# Shaping an antibody against an ArsR-type protein

A tryptophan just ahead of a proline-rich loop marks this site on a bacterial HTH arsR-type domain-containing protein. Charged strands lie to one side and an alanine-bearing helix to the other. The binder is an antibody Fv.

Target sequence: MLDLERRFQALSDASRLRILGLLQERPLCVCEIKEALGLAISTVSKHLSLLKDARLVESEKRGKWVYYRWPEPPLDPRSAQLLALAKEWLPQEEQTQTDRRKLEHLKGQLNC

Starting Fv: VH: EVQLQQSGTVLARPGTSVKMSCKASGYNFKYRSMHWVKQRPGQGLEWIGSINPFNEEINYKQKFKGKAKLTAVTSASTAYMEVNSLTNEDSAVYYCTRLGSVGSPGYWGQGTLVTVSA VL: DIQMTQTTSSLSASLGDRVTIGCRASQDIGYYLNWYQQKPDGAVRLLIYYVFLLESGVPSRFSGSGSGTHFSLTISNLEQEDIGTYFCHQFYSKPYTFGSGTKLEIK

This is the structural model for those sequences.
């Protein structure tokens, strides 16, 4: 029960759903996510930690930078099914489309 | 719409090399790995290796190390595979493929036929 | 390397039939298995990702099941367009490997 609760709690937040919508497009560092969402770095890092603990994102170190992404391959069947729903539903949200456009405008302006 | 367009048929002599291409469109090439698969006539599929343009990681099946060389040019959204020291055993169709993930569909190129003959 | 076994090399079935194609892994691969269709002209497409996730644009008459070492692809209500060769593929560990294929023909 605790593992299932952790996964749904991770998804039960608007900012974390927005992060998933951004990460569906490509791997992102914390600074890119911060600028797209307009949140503090510490807040974004906490959201990413909660998503990672729920096995909904994974991190990858590239040089001195840490990038986050949807797990590939899926970490387990629960992650696979939850992310399959997110794949279907998140692009339908106007907020996801807005976030993706803002990230596009930031392209090349950040050091990550 | 995603497309993987592969280079045309190659007729080659034993001992030479061939370099084939796979041009991607309809997605951001940098952020998805490209895989290569070999199929000899009338036979099954054999994984050769993969290249990740984002972190530059390359993996080969052991038998293809030193035989195949995978590269990518991100600015051209194109992956390449070079097969050296060609023999009759290298006569096959070679596919490039973006393997599927939960977040995005998989796609296959149309294949490149390589025929090695004296 | 992980060996993927498809013991049935060819099947002949009638339109409307329910067909099941099996695949066995030489070790526990969890759910890290895909199914591909190769049409007679050589075109390959992904049908099912991660044992049971139906790829976009694939008809719902296709389904997958299994885990660990035994896996199945089921085609309900077989149609003419389903002619081709079906491969399982493990992505649990590199090198990735494919089954030898099961050729499906309509009699």
């Amino acid at each position: 029960m605790l593992d299932l609760e952790r996964r749904f709690q991770a998804l039960s937040d608007a900012s974390r759903l927005r992060i998933l919508g951004l990460l569906q497009e490509r791997p992102l560092c914390v600074c890119e996510i911060k600028e797209a969402l307009g949140l503090a770095i510490s807040t974004v890092s906490k959201h990413l930690s909660l998503l990672k603990d729920a096995r909904l994102v994974e991190s990858e170190k590239r040089g001195k930078w840490v990038y986050y992404r949807w797990p590939e391959p899926p970490l387990d069947p629960r992650s696979a099914q939850l992310l399959a729903l997110a794949k279907e539903w998140l692009p339908q949200e106007e907020q996801t489309q807005t976030d993706r456009r803002k990230l596009e405008h930031l392209k090349g302006q950040l050091n990550c | 719409e995603v497309q993987l367009q592969q280079s045309g048929t190659v007729l080659a002599r034993p001992g030479t090399s061939v370099k084939m291409s796979c041009k991607a469109s309809g997605y951001n090439f940098k952020y998805r790995s490209m895989h290569w698969v070999k199929q000899r006539p009338g036979q099954g599929l054999e994984w050769i290796g993969s290249i990740n343009p984002f972190n530059e990681e390359i993996n080969y099946k052991q038998k293809f190390k030193g035989k195949a060389k995978l590269t990518a040019v991100t600015s051209a959204s194109t992956a390449y595979m070079e097969v050296n020291s060609l023999t009759n055993e290298d006569s096959a169709v070679y596919y490039c493929t973006r393997l599927g993930s939960v977040g995005s569909p998989g796609y296959w190129g149309q294949g490149t036929l390589v025929t090695v003959s004296a | 390397d992980i060996q993927m076994t498809q013991t049935t090399s060819s099947l002949s079935a009638s339109l409307g039939d329910r067909v099941t194609i099996g695949c066995r892994a030489s070790q526990d691969i969890g759910y890290y298995l895909n199914w591909y269709q190769q049409k007679p002209d050589g075109a390959v497409r992904l049908l099912i990702y991660y044992v049971f996730l139906l790829e976009s644009g694939v008809p719902s008459r296709f389904s997958g099941s299994g885990s660990g070492t035994h896996f199945s692809l089921t085609i309900s209500n077989l149609e003419q367009e389903d002619i081709g060769t079906y491969f399982c593929h493990q992505f649990y560990s590199k090198p990735y490997t494919f089954g030898s294929g099961t050729k499906l023909e309509i009699k």

All structures and binding effects described here, however believable, are computed and have not been measured. H: and L: mark the antibody's heavy and light chains, each numbered sequentially, and residues without a prefix belong to the target. Each mutant is built on and compared with the parent, the best design so far.

## Around W70 and the strands

The first mutant, H:G103P/L:Y32K, ranks level with the starting design. In CDR-H3, proline rests against W70 and E72, where glycine only grazed the target. In CDR-L1, lysine trades the tyrosine's hydrogen bond to the P74 backbone for packing on P73. H:R32 gains a salt bridge to E72 while H:V102 loses A80 and A84, so gains and losses may cancel. Neither swap is kept.

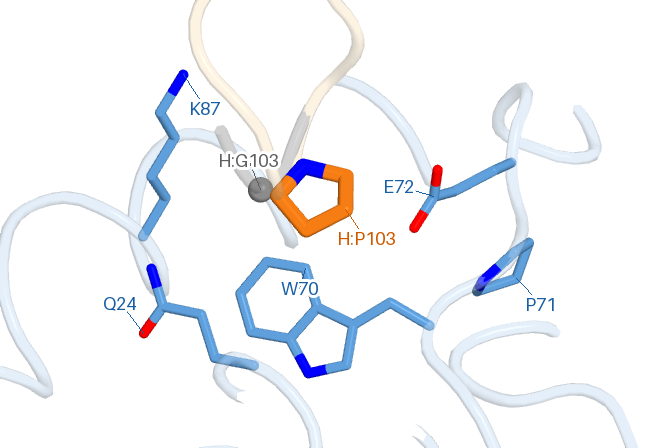
H:G103P near W70 and E72, with the old side chain in gray, the new one in orange and target residues in blue. The close-ups each come from a single predicted structure, whose polar contacts are dashed; the discussion ignores those that don't recur across predictions.

With H:N55R, predicted affinity rises sharply. This CDR-H2 asparagine made a hydrogen bond to E60, and arginine turns it into a salt bridge. The charge pairing probably outweighs any repulsion from nearby R69. Two more salt bridges appear, H:R32 to E72 and L:E55 to K87, although H:V102 leaves A80. This mutant becomes the parent.

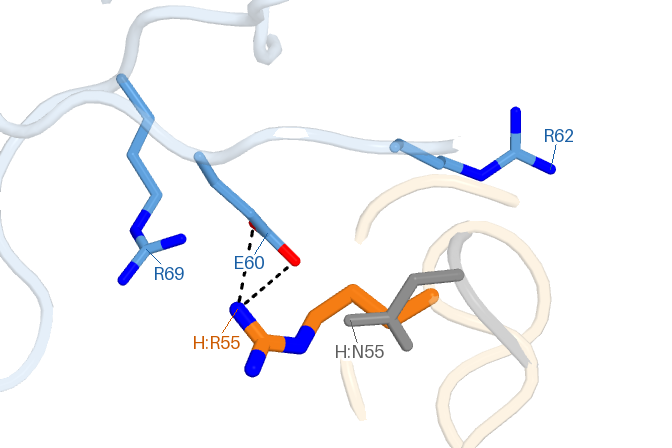
H:N55R beside E60, R62 and R69.

## The flanks of the site and the helix

H:Y31L/L:Y31N ranks far lower. In the parent, the CDR-H1 tyrosine lies against R26 and P27, and the CDR-L1 tyrosine against P77. The mutant has no reliable modelled pose, so its contacts cannot be read. Flat rings cover prolines well, and losing both may remove too much support, but the effect cannot be assigned to either swap. The parent stays.

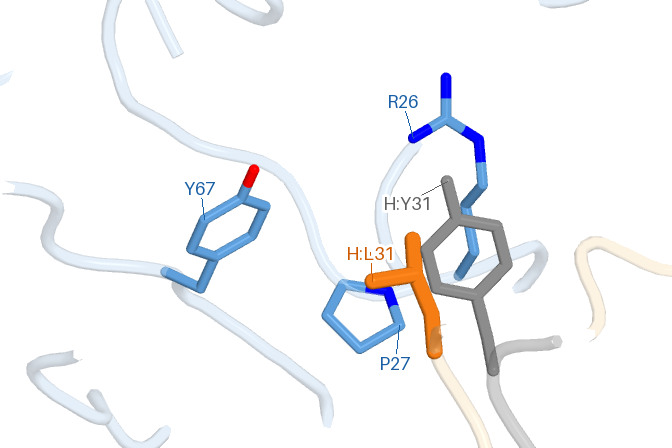
H:Y31L near R26, P27 and Y67.

For L:L53V the predicted effect is negative. The CDR-L2 leucine packs against A80 and A84 on the helix, whereas the shorter valine hardly reaches them. Alanines protrude so little that the binder probably has to supply the length. New contacts from H:S101 to E72 and H:P105 to K87 come with the loss of L:Y50's hydrogen bond to the D76 backbone. Leucine is retained.

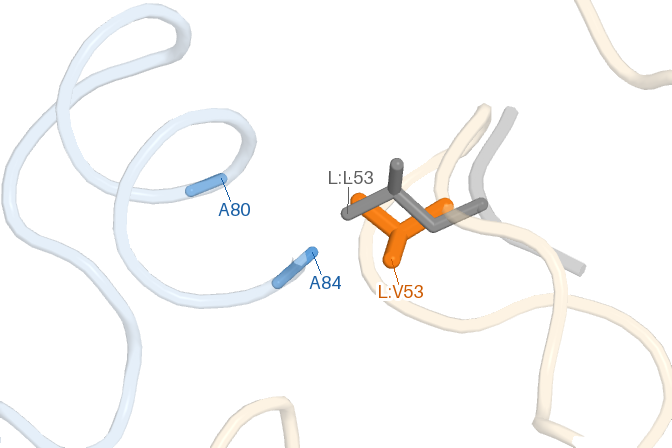
L:L53V facing A80 and A84.

Predicted affinity falls steeply with L:Y50H/L:F52Y, also in CDR-L2. L:Y50 spans P74, D76, P77 and A80 and bonds to the D76 backbone, but the smaller histidine keeps only P74. L:F52 leans on Q81, while tyrosine there finds no lasting contact. Either loss could contribute, and both swaps are dropped.

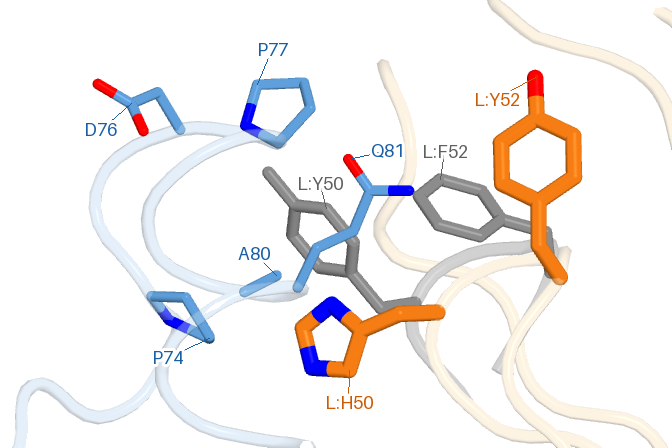
L:Y50H/L:F52Y with P74, D76, P77, A80 and Q81.

## The heavy-chain loops and their light-chain neighbors

H:G103L leaves predicted affinity essentially unchanged. Leucine presses on Q24, W70 and E72, which glycine only brushed, and H:S101 and H:V102 gain contacts too. However, the H:V102 contact with A84, the L:Y50 bond to D76 and the L:E55 salt bridge disappear. Filling this space seems to redistribute contacts without net benefit, so glycine stays.

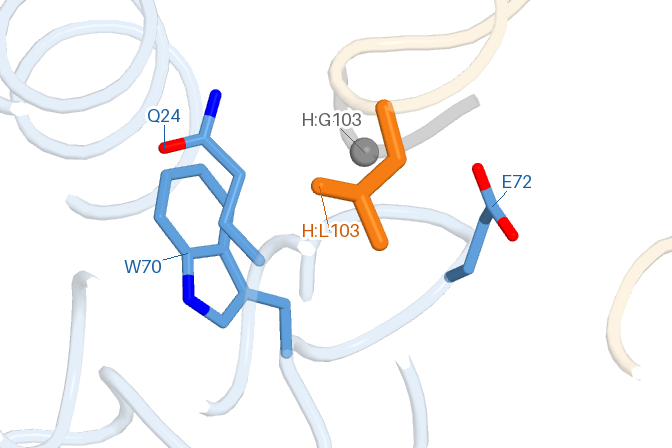
H:G103L among Q24, W70 and E72.

The mutant H:R55L/H:G103S ranks lower. Leucine lies against R62 and bonds to it through the backbone, but cannot pair with E60. Serine adds packing on W70 and hydrogen bonds to E72, while H:R32 loses its salt bridge to that glutamate. Since other swaps at H:G103 were tolerated, the missing arginine is the likelier cause, though this pair cannot prove it. Neither is adopted.

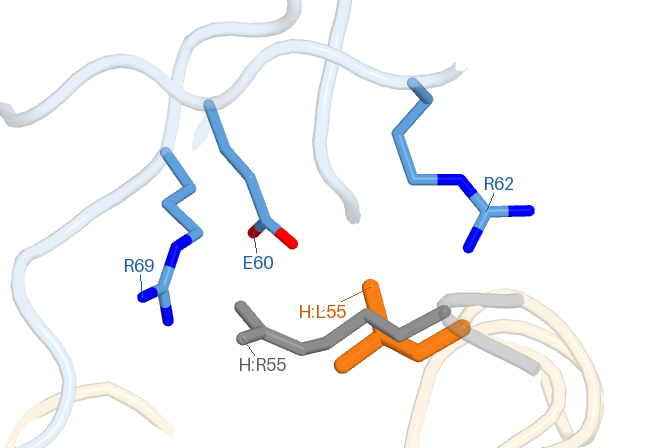
H:R55L beside E60, R62 and R69.

The predicted effect of H:S101N is neutral. Serine and asparagine both sit at the fringe of P73, P74 and K87 in CDR-H3. One small polar residue replaces another without forming a new contact, and the parent is unchanged.

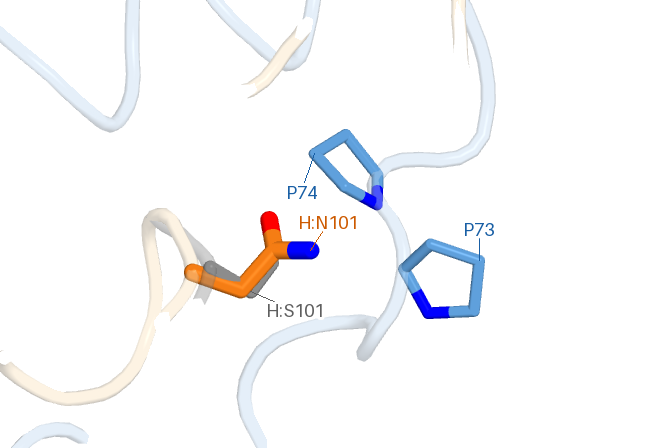
H:S101N near P73 and P74.

H:R55N/L:L53S ranks much lower, and no dependable pose emerges. It gives up the arginine that pairs with E60 and puts a short polar serine in place of the leucine covering A80 and A84. The result fits the earlier single swaps, which favored arginine over asparagine and leucine over a shorter side chain. Both parent residues remain.

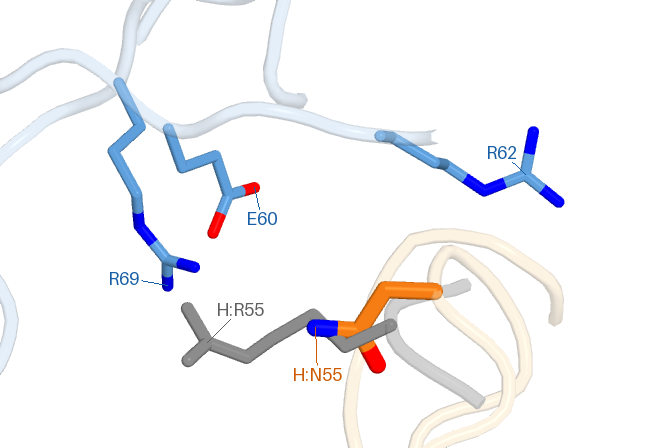
H:R55N with E60, R62 and R69.

Predicted affinity holds steady with H:Y31F. Phenylalanine packs on R26 and P27 just as tyrosine does, suggesting that the ring does the work and the hydroxyl is dispensable. With nothing gained, tyrosine stays.

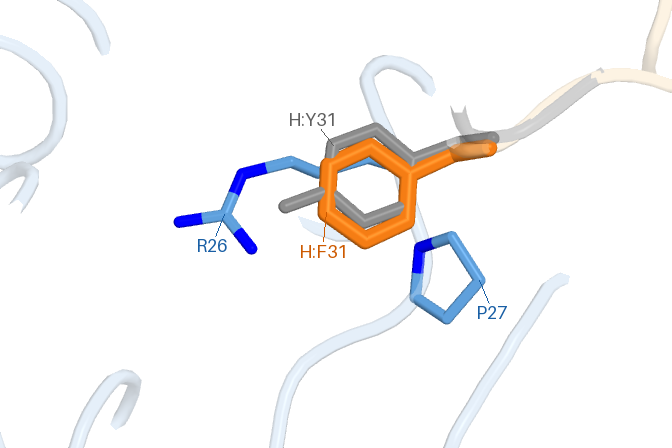
H:Y31F against R26 and P27.

For H:F54M the predicted effect is strongly negative. This CDR-H2 phenylalanine nestles among P27, R62 and Y67 and makes a backbone hydrogen bond to R62. Methionine keeps only the packing on R62, and scattered gains elsewhere do not compensate. A flexible chain, although hydrophobic, apparently cannot bridge the three residues as a flat ring does. The swap is discarded.

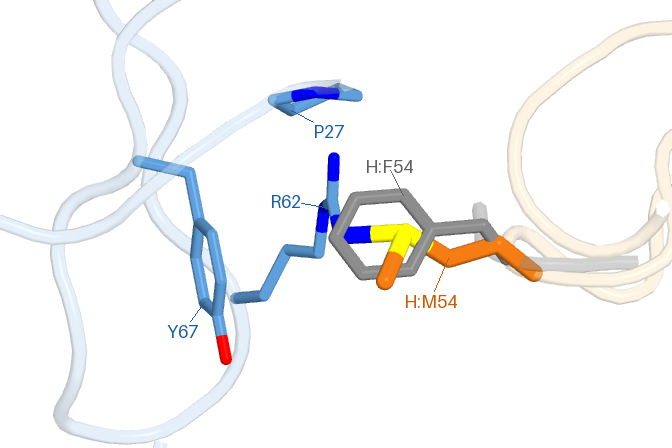
H:F54M among P27, R62 and Y67.

H:N28S/H:S104A ranks about even with the parent. In CDR-H1, serine loses the asparagine's hydrogen bond to the E25 backbone. In CDR-H3, alanine loses the backbone bond that H:S104 made to E72. Both bonds appear expendable, perhaps because water can satisfy the same groups. The pair is not carried forward.

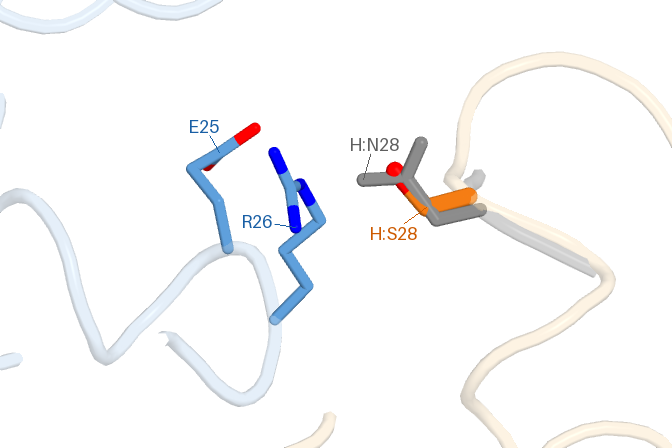
H:N28S near E25 and R26.

## The proline-rich loop and its surroundings

With L:Y32F/L:Y50R, predicted affinity falls a long way and the modelled pose becomes uncertain. The parent's L:Y32 rests on P73, and L:Y50 covers the stretch from P74 to A80. Phenylalanine removes only a hydroxyl, whereas arginine puts a flexible, charged chain over a largely nonpolar patch. That makes L:Y50R the stronger suspect, though it is not tested alone. Both tyrosines stay.

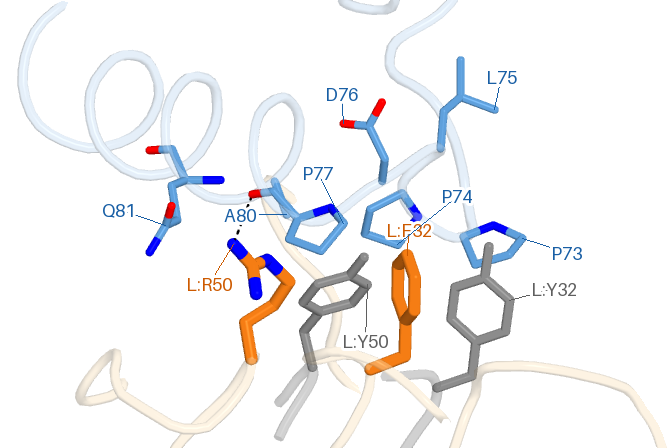
L:Y32F/L:Y50R along P73, P74, D76, P77 and A80.

H:P105L makes no clear difference to the ranking. This CDR-H3 proline scarcely meets K87, while leucine packs against it. H:S101 and L:L53 also gain contacts, but H:V102 loses A84 and L:Y50 loses its bond to D76. The exchange looks roughly even, and proline is kept.

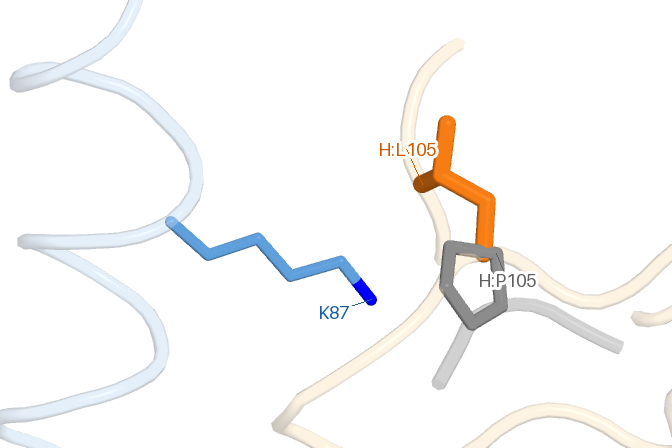
H:P105L next to K87.

For H:N28S/H:R32H, both in CDR-H1, the predicted effect is positive. H:R32 bonded to the Q24 backbone and formed a salt bridge with E72. Histidine instead bonds to the E25 backbone, which position H:28 releases on becoming serine. H:G103 and H:S101 gain backbone bonds to E72 and K87, respectively, while L:Y50 loses its bond to D76.

The smaller histidine may let CDR-H3 settle against E72. H:N28S brought no gain in its earlier pairing, which points toward histidine, but the two may act together. Both swaps enter the new parent.

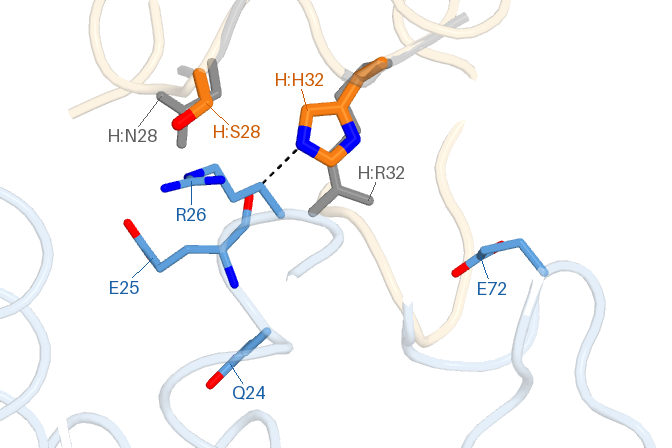
H:N28S/H:R32H with Q24, E25, R26 and E72.

L:Y32W/L:Y50W ranks far below this parent. The tryptophans touch the same residues as the tyrosines: P73 from position L:32, and P74, P77 and A80 from L:50. The contacts therefore do not explain the drop, although the larger rings may fit less comfortably. Neither swap is kept.

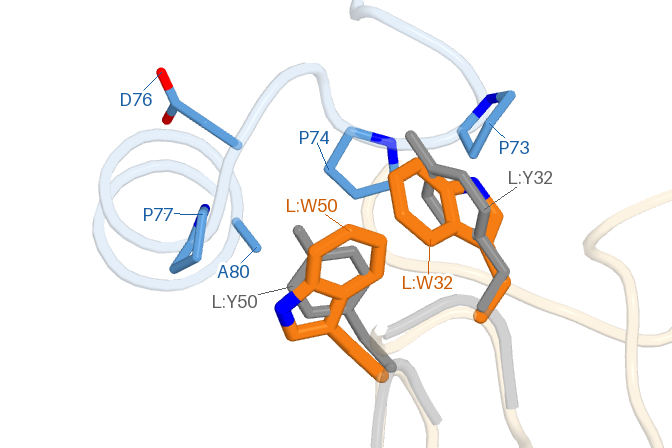
L:Y32W/L:Y50W over P73, P74, D76, P77 and A80.

## What this target wants

The best design is H:N28S/H:R32H/H:N55R. It ranks far higher than the start and has a confidently predicted interface.

Final Fv: VH: EVQLQQSGTVLARPGTSVKMSCKASGYSFKYHSMHWVKQRPGQGLEWIGSINPFREEINYKQKFKGKAKLTAVTSASTAYMEVNSLTNEDSAVYYCTRLGSVGSPGYWGQGTLVTVSA VL: DIQMTQTTSSLSASLGDRVTIGCRASQDIGYYLNWYQQKPDGAVRLLIYYVFLLESGVPSRFSGSGSGTHFSLTISNLEQEDIGTYFCHQFYSKPYTFGSGTKLEIK

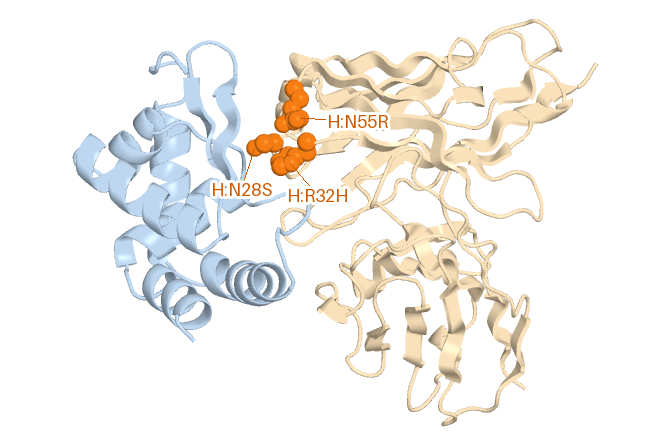
The final complex, with the target in pale blue, the binder in pale orange and side chains that differ from the start as orange spheres.

On the heavy chain, the predictions favor arginine at H:55 to pair with E60, phenylalanine at H:54 among P27, R62 and Y67, and tyrosine or phenylalanine at H:31 over R26 and P27. They also favor histidine at H:32, bonded to the E25 backbone, in combination with serine at H:28.

On the light chain, they favor leucine at L:53 to reach A80 and A84, and tyrosine at L:50 across P74, P77 and A80, although every replacement of that tyrosine came with a second swap. L:Y31, L:Y32, L:F52 and L:F91 extend the aromatic cover over P77, P73 and Q81. H:V102 adds nonpolar packing on P74, L83 and A84, and L:E55 pairs with K87, though neither was varied.

The predictions argue against removing the charge that meets E60, shortening the leucine on the helix, giving up the ring at H:54, or enlarging both loop-facing tyrosines to tryptophan. Extra bulk at H:101, H:103 or H:105 brings no predicted gain, even where it adds contacts.